# Side-chain substitutions in a nanobody against a stress-response A/B barrel protein

A surface that mixes hydrophobic and acidic side chains poses a chemical problem: a binder must cover the nonpolar groups without stranding the charges away from water or a polar partner. The helices and strands of this site, on a stress-response A/B barrel domain-containing protein from Verrucomicrobiota, presented such a surface to a nanobody (VHH). No binder was made or assayed; all structures and binding effects were computed.

Target sequence: MVCQVSLFTLKPDVTPERLEEMMWTTRTTLLRIREILHLNVGKRIRAEDPWHWFVSLEVESLDKLAIAQDDPHYFKYVRDVIESSVDQSQVLTFEMEPRKDVKYS

Starting nanobody sequence: QLQLVESGGGLVQAGGSMRLSCAASGSIHLFAMGWHRQAPGKQRELVAAIQSGITRYDDSVKGRFTISRDNTKNTVYLQMNSLKVEDTAVYYCARLVILYTDLANYWGQGTQVTVSS

Each mutant was built from, and compared with, the baseline, meaning the best design up to that point. Numbering is sequential along each chain and follows no antibody scheme. Residues belong to the nanobody unless marked as the target's.

## CDR3 and the strand-facing CDR2

I98Q replaced a CDR3 isoleucine that lay against target L62 and T93. Once it was introduced, the predicted interaction persisted essentially unaltered, and the baseline was kept. Q98 touched target T93 but no longer L62, while N105 gained contact with target A66, possibly offsetting the loss.

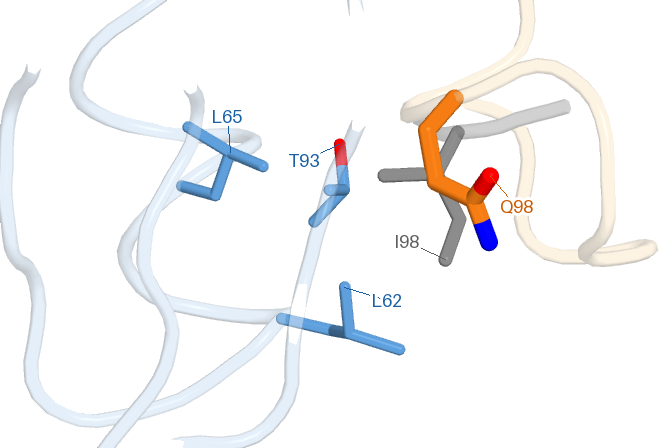
I98Q beside target L62, L65 and T93, with the old side chain gray, the new one orange and target residues blue. In every panel, a dashed line is a polar contact in that particular model; only those that persist from model to model count as bonds in the text.

Q51I and S52E altered CDR2, where Q51 rested on target V91 and S52 hydrogen-bonded to target S89. Modeling suggested that, upon these substitutions, the binder lost much of its affinity. No reliable binding geometry emerged, so contacts could not explain the loss or assign it to either change.

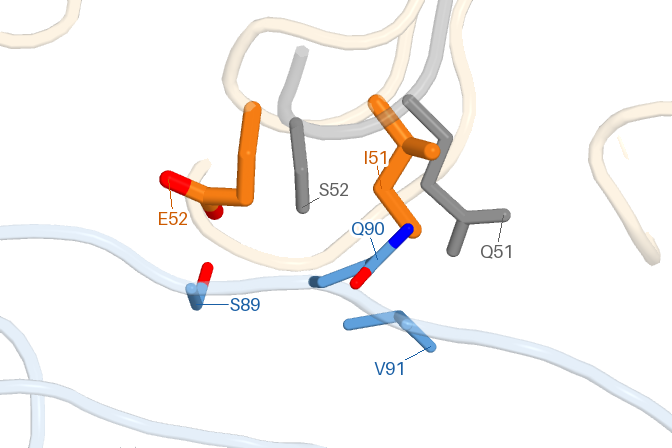
Q51I and S52E near target S89, Q90 and V91.

Next, S52N was examined with L103Y, changing the serine bonded to target S89 and a CDR3 leucine touching target L62. Predicted binding was diminished. The mutant could not be placed with confidence; either larger side chain may have fitted poorly.

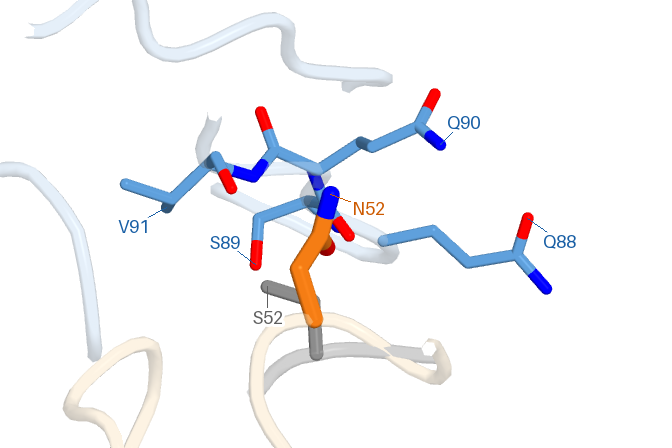
S52N, overlaid on the baseline pose, with target Q88, S89, Q90 and V91.

## The CDR1 contact patch and neighboring loops

L30Y and R95Y replaced a CDR1 leucine lying against target F8, Y77 and I82, and the CDR3 arginine salt-bridged to target D70. Following these substitutions, the complex was predicted to be far less stable. Its geometry was uncertain. Tyrosine cannot supply arginine's positive charge, a plausible cause, although L30Y may also have contributed.

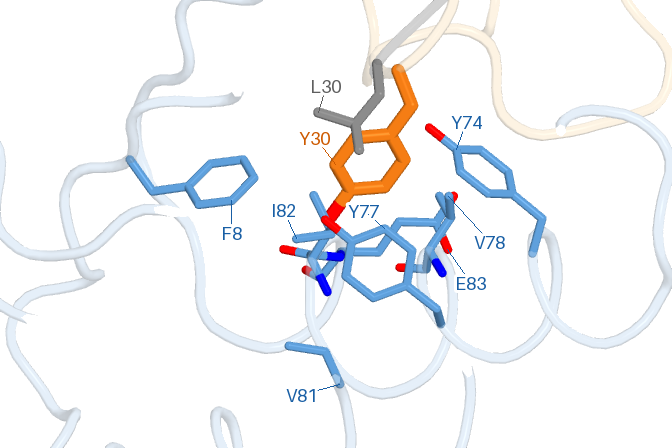
L30Y, overlaid on the baseline pose, among target residues including F8, Y77 and I82.

L30N changed the same leucine and was paired with N105Y in CDR3, where the asparagine only grazed target A66, Q69 and D70. This variant was expected to bind far worse. No dependable pose was obtained. A polar amide probably suited the hydrophobic patch poorly, but its effect was not separated from that of N105Y.

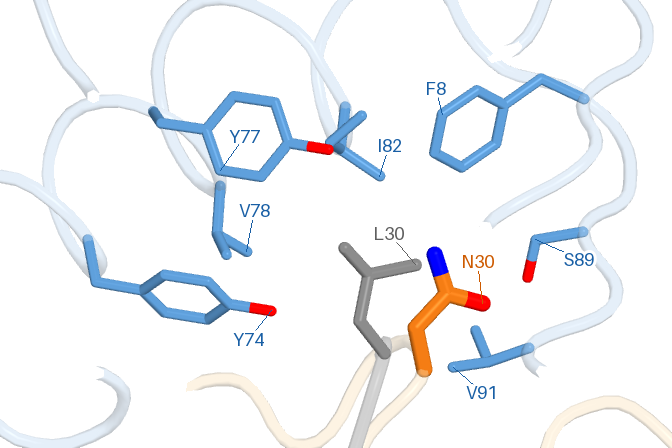
L30N, overlaid on the baseline pose, with target residues including F8, Y77, I82 and V91.

S52G removed the CDR2 side chain at the position that hydrogen-bonded to target S89. Once it was introduced, the computed interaction remained about as strong, and serine stayed in the baseline. G52 made only marginal contact with target S89, suggesting that the hydrogen bond contributed little net stability.

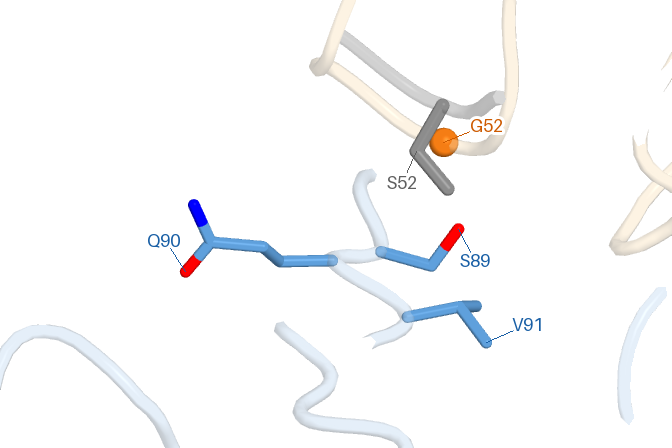
S52G opposite target S89, Q90 and V91.

L30F put an aromatic ring in place of the leucine that contacted target F8, Y77 and I82. Modeling suggested that the binder gained affinity, and this mutant became the baseline. F30 kept target F8 and I82, left Y77, and reached V78, S89 and V91; Y106 also gained contact with target F75. The larger nonpolar ring probably filled the space between the target's helix and strands more completely.

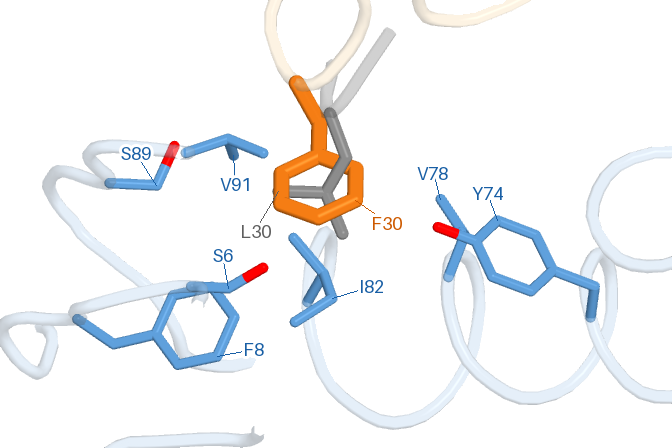
L30F among target residues including F8, V78, I82, S89 and V91.

I54N was then examined, at a CDR2 isoleucine that only brushed target Q90 in this baseline. Predicted binding was enhanced, and the substitution was carried forward. N54 itself scarcely touched target S89 and Q90. Elsewhere, H29 replaced S27 in packing against target E83, F31 replaced Y106 against target F75, and S52 traded its hydrogen bond to the backbone of target S89 for packing. These shifts offered no clear explanation, although a polar residue may suit the interface rim.

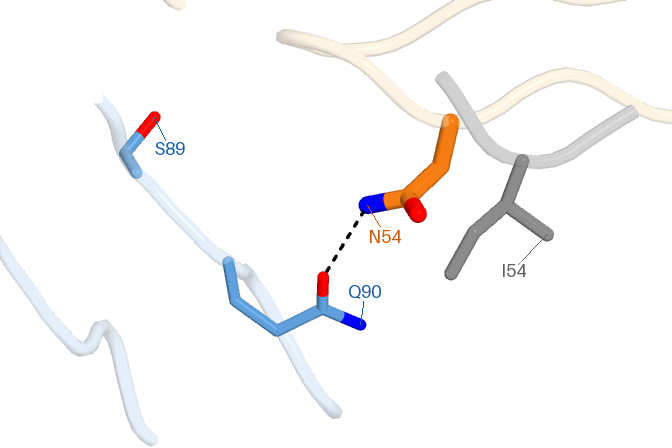
I54N beside target S89 and Q90.

## Loops facing the target's helices

H29V and F31I changed two CDR1 residues: the histidine lay against target E83, and the phenylalanine against target Y74 and F75. Following these substitutions, the modeled complex was less stable. V29 contacted target V86 and Q88 and formed a backbone hydrogen bond to target S89, whereas I31 hardly reached target Y74. Among other rearrangements, the salt bridge from R95 to target D70 and the hydrogen bond from S27 to target E83 disappeared, suggesting that the binder had shifted on the site.

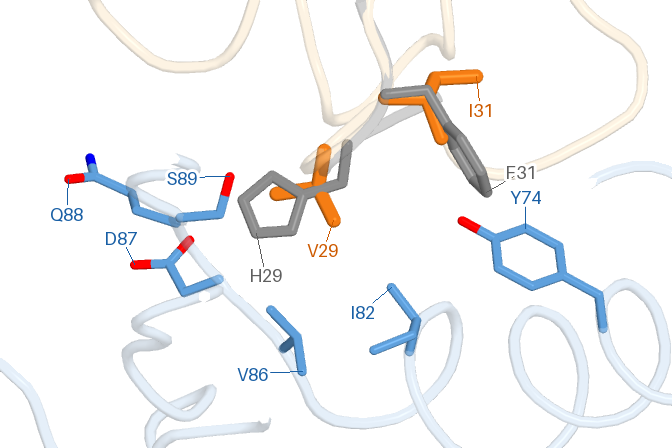
H29V and F31I, with the baseline binder overlaid on the new pose, near target residues including Y74, V86, Q88 and S89.

Y106P replaced the CDR3 tyrosine that both leaned on and hydrogen-bonded to target D70. The Y106P variant was predicted to bind far worse. P106 made no persistent target contact, and N105 lost its hydrogen bond to the backbone of target A66, although F30 and S52 gained contacts. Besides removing the ring and hydroxyl, proline may have distorted the loop.

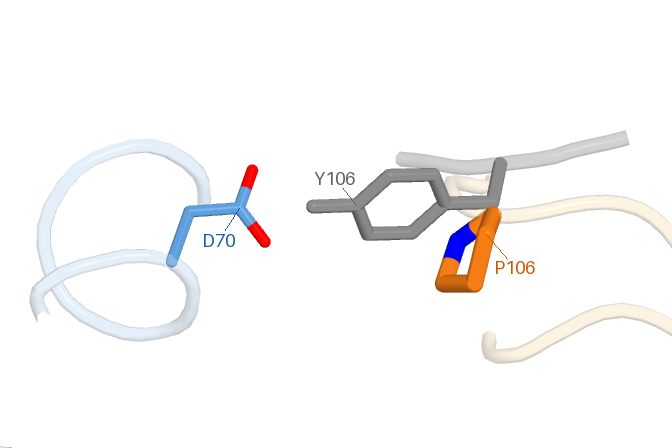
Y106P beside target D70.

R95S and V97H altered the arginine paired with target D70 and a CDR3 valine that sat against the helix bearing target L65 and A66, its backbone bonded to target Q69. Once both were introduced, the predicted interaction weakened greatly. No trustworthy pose remained. Loss of the charge pair, crowding by histidine, or both could have been responsible.

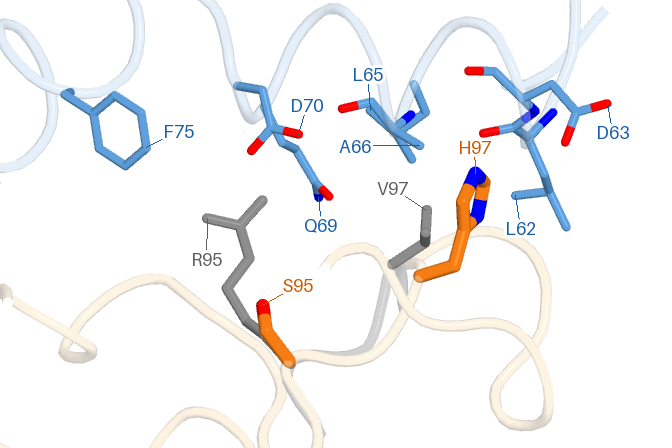
R95S and V97H, overlaid on the baseline pose, with target residues including L65, A66, Q69 and D70.

F30N exchanged the ring contacting target F8, V78, I82, S89 and V91 for a small amide. Modeling suggested a large loss of affinity. N30 retained target I82 and hydrogen-bonded to target S89, but the other packing vanished, as did the salt bridge from R95 to target D70. The new hydrogen bond apparently could not replace the buried nonpolar surface.

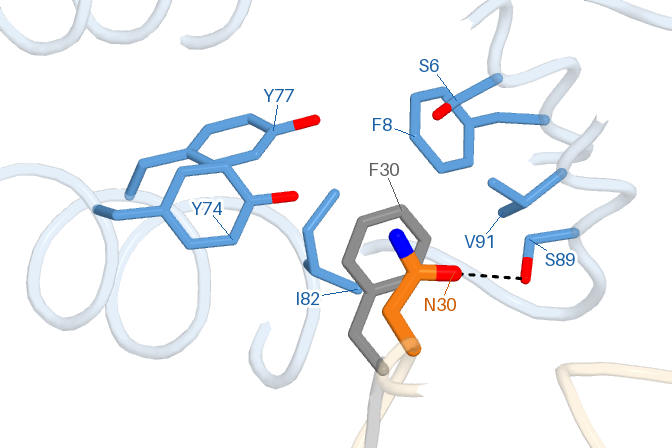
F30N among target residues including F8, I82, S89 and V91.

F31V was examined next, shrinking the side chain that met target Y74 and F75. Computed binding was sharply diminished. V31 had no lasting contact with the target. F30 lost target V78 and I82, and N105 lost its bond to target A66, although R95 gained one to the backbone of target Q69. The F31 ring probably both reached the helix and helped seat its neighbor, consistent with the poor reach of isoleucine earlier.

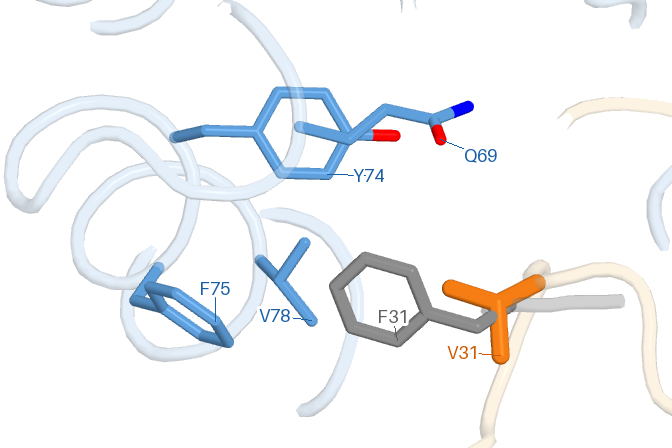
F31V near target Q69, Y74, F75 and V78.

H29V was combined with N105S. The histidine had contacted target E83, and the asparagine had rested on target A66 and hydrogen-bonded to its backbone. Following these substitutions, the complex was predicted to be more stable, and both entered the baseline. V29 touched target V78 as well as E83, while S105 only skimmed target A66. Added nonpolar contact may have helped, but neither substitution was isolated. The earlier loss with H29V and F31I thus did not mean that valine was unsuitable at position 29.

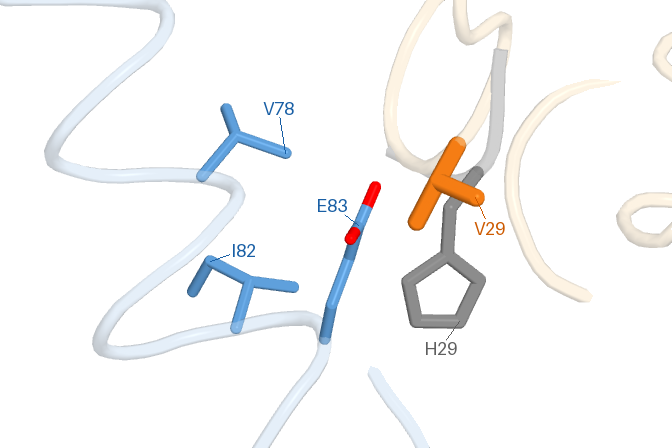
H29V beside target V78, I82 and E83.

V97I and L103F enlarged two CDR3 side chains: the valine touched target L62, L65 and A66, and the leucine target L62. This variant was expected to bind worse. I97 kept target L65 and A66 and the backbone bond to target Q69, but lost target L62, and F103 found no steady contact. Extra bulk seemed to fit this helix poorly, though either change could have been the cause.

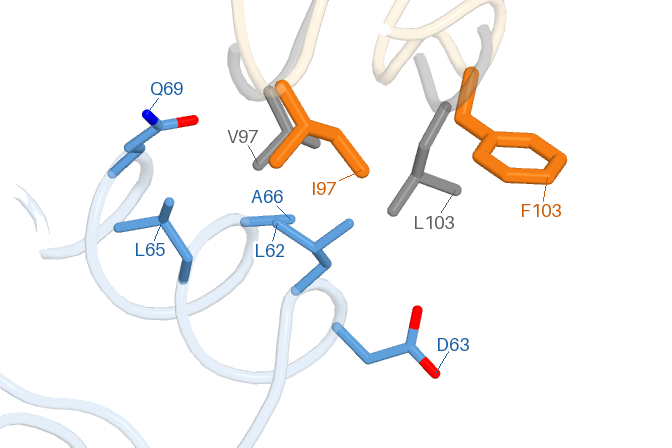
V97I and L103F with target L62, D63, L65, A66 and Q69.

R95P and Y106D replaced the residues that supplied the salt bridge and hydrogen bond to target D70. Once they were introduced, the modeled interaction weakened severely. The binder could not be positioned reliably. Both partners of the target's carboxylate were gone, and charge repulsion from aspartate or backbone strain from proline may have added to the loss.

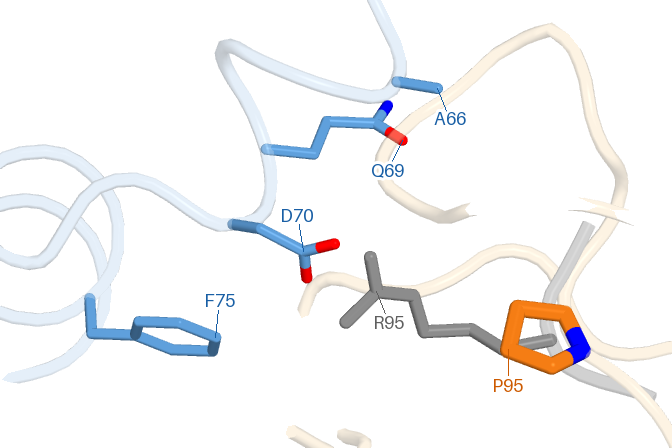
R95P, overlaid on the baseline pose, with target A66, Q69, D70 and F75.

## The interface as a whole

The best design carried H29V, L30F, I54N and N105S. It was predicted to bind far better than the starting nanobody, and its interface was modeled with confidence.

Final nanobody sequence: QLQLVESGGGLVQAGGSMRLSCAASGSIVFFAMGWHRQAPGKQRELVAAIQSGNTRYDDSVKGRFTISRDNTKNTVYLQMNSLKVEDTAVYYCARLVILYTDLASYWGQGTQVTVSS

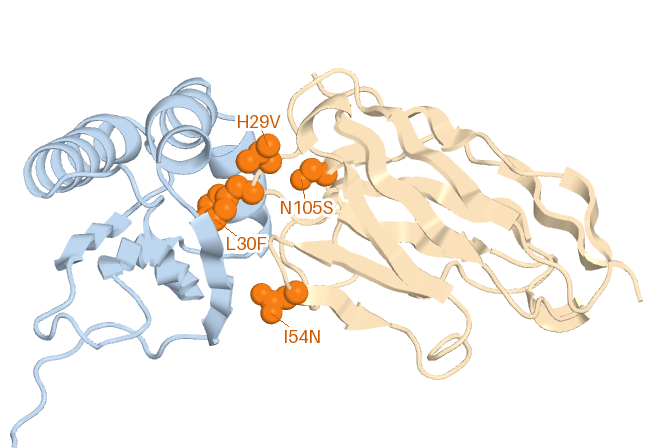
The final complex, with the target pale blue, the binder pale orange and side chains differing from the start as orange spheres.

The predictions favored an aromatic core in CDR1, with F30 against target F8, V78, I82 and V91, and F31 against target Y74 and F75. In CDR3 they favored Y106 and a positively charged R95 as partners for target D70, and aliphatic V97 and L103 near target L62, although R95, V97 and L103 were changed only in double mutants. Positions 52 and 98 were more tolerant, accepting glycine and glutamine respectively. At the rim, the models preferred asparagine at 54, and valine at 29 together with serine at 105.

The predictions disfavored a small polar residue at 30, loss of the ring at 31, removal of the partners of target D70, and enlargement of 97 and 103 together. Overall, they favored nonpolar side chains sized to each patch, with charge and hydrogen-bond partners retained for target D70.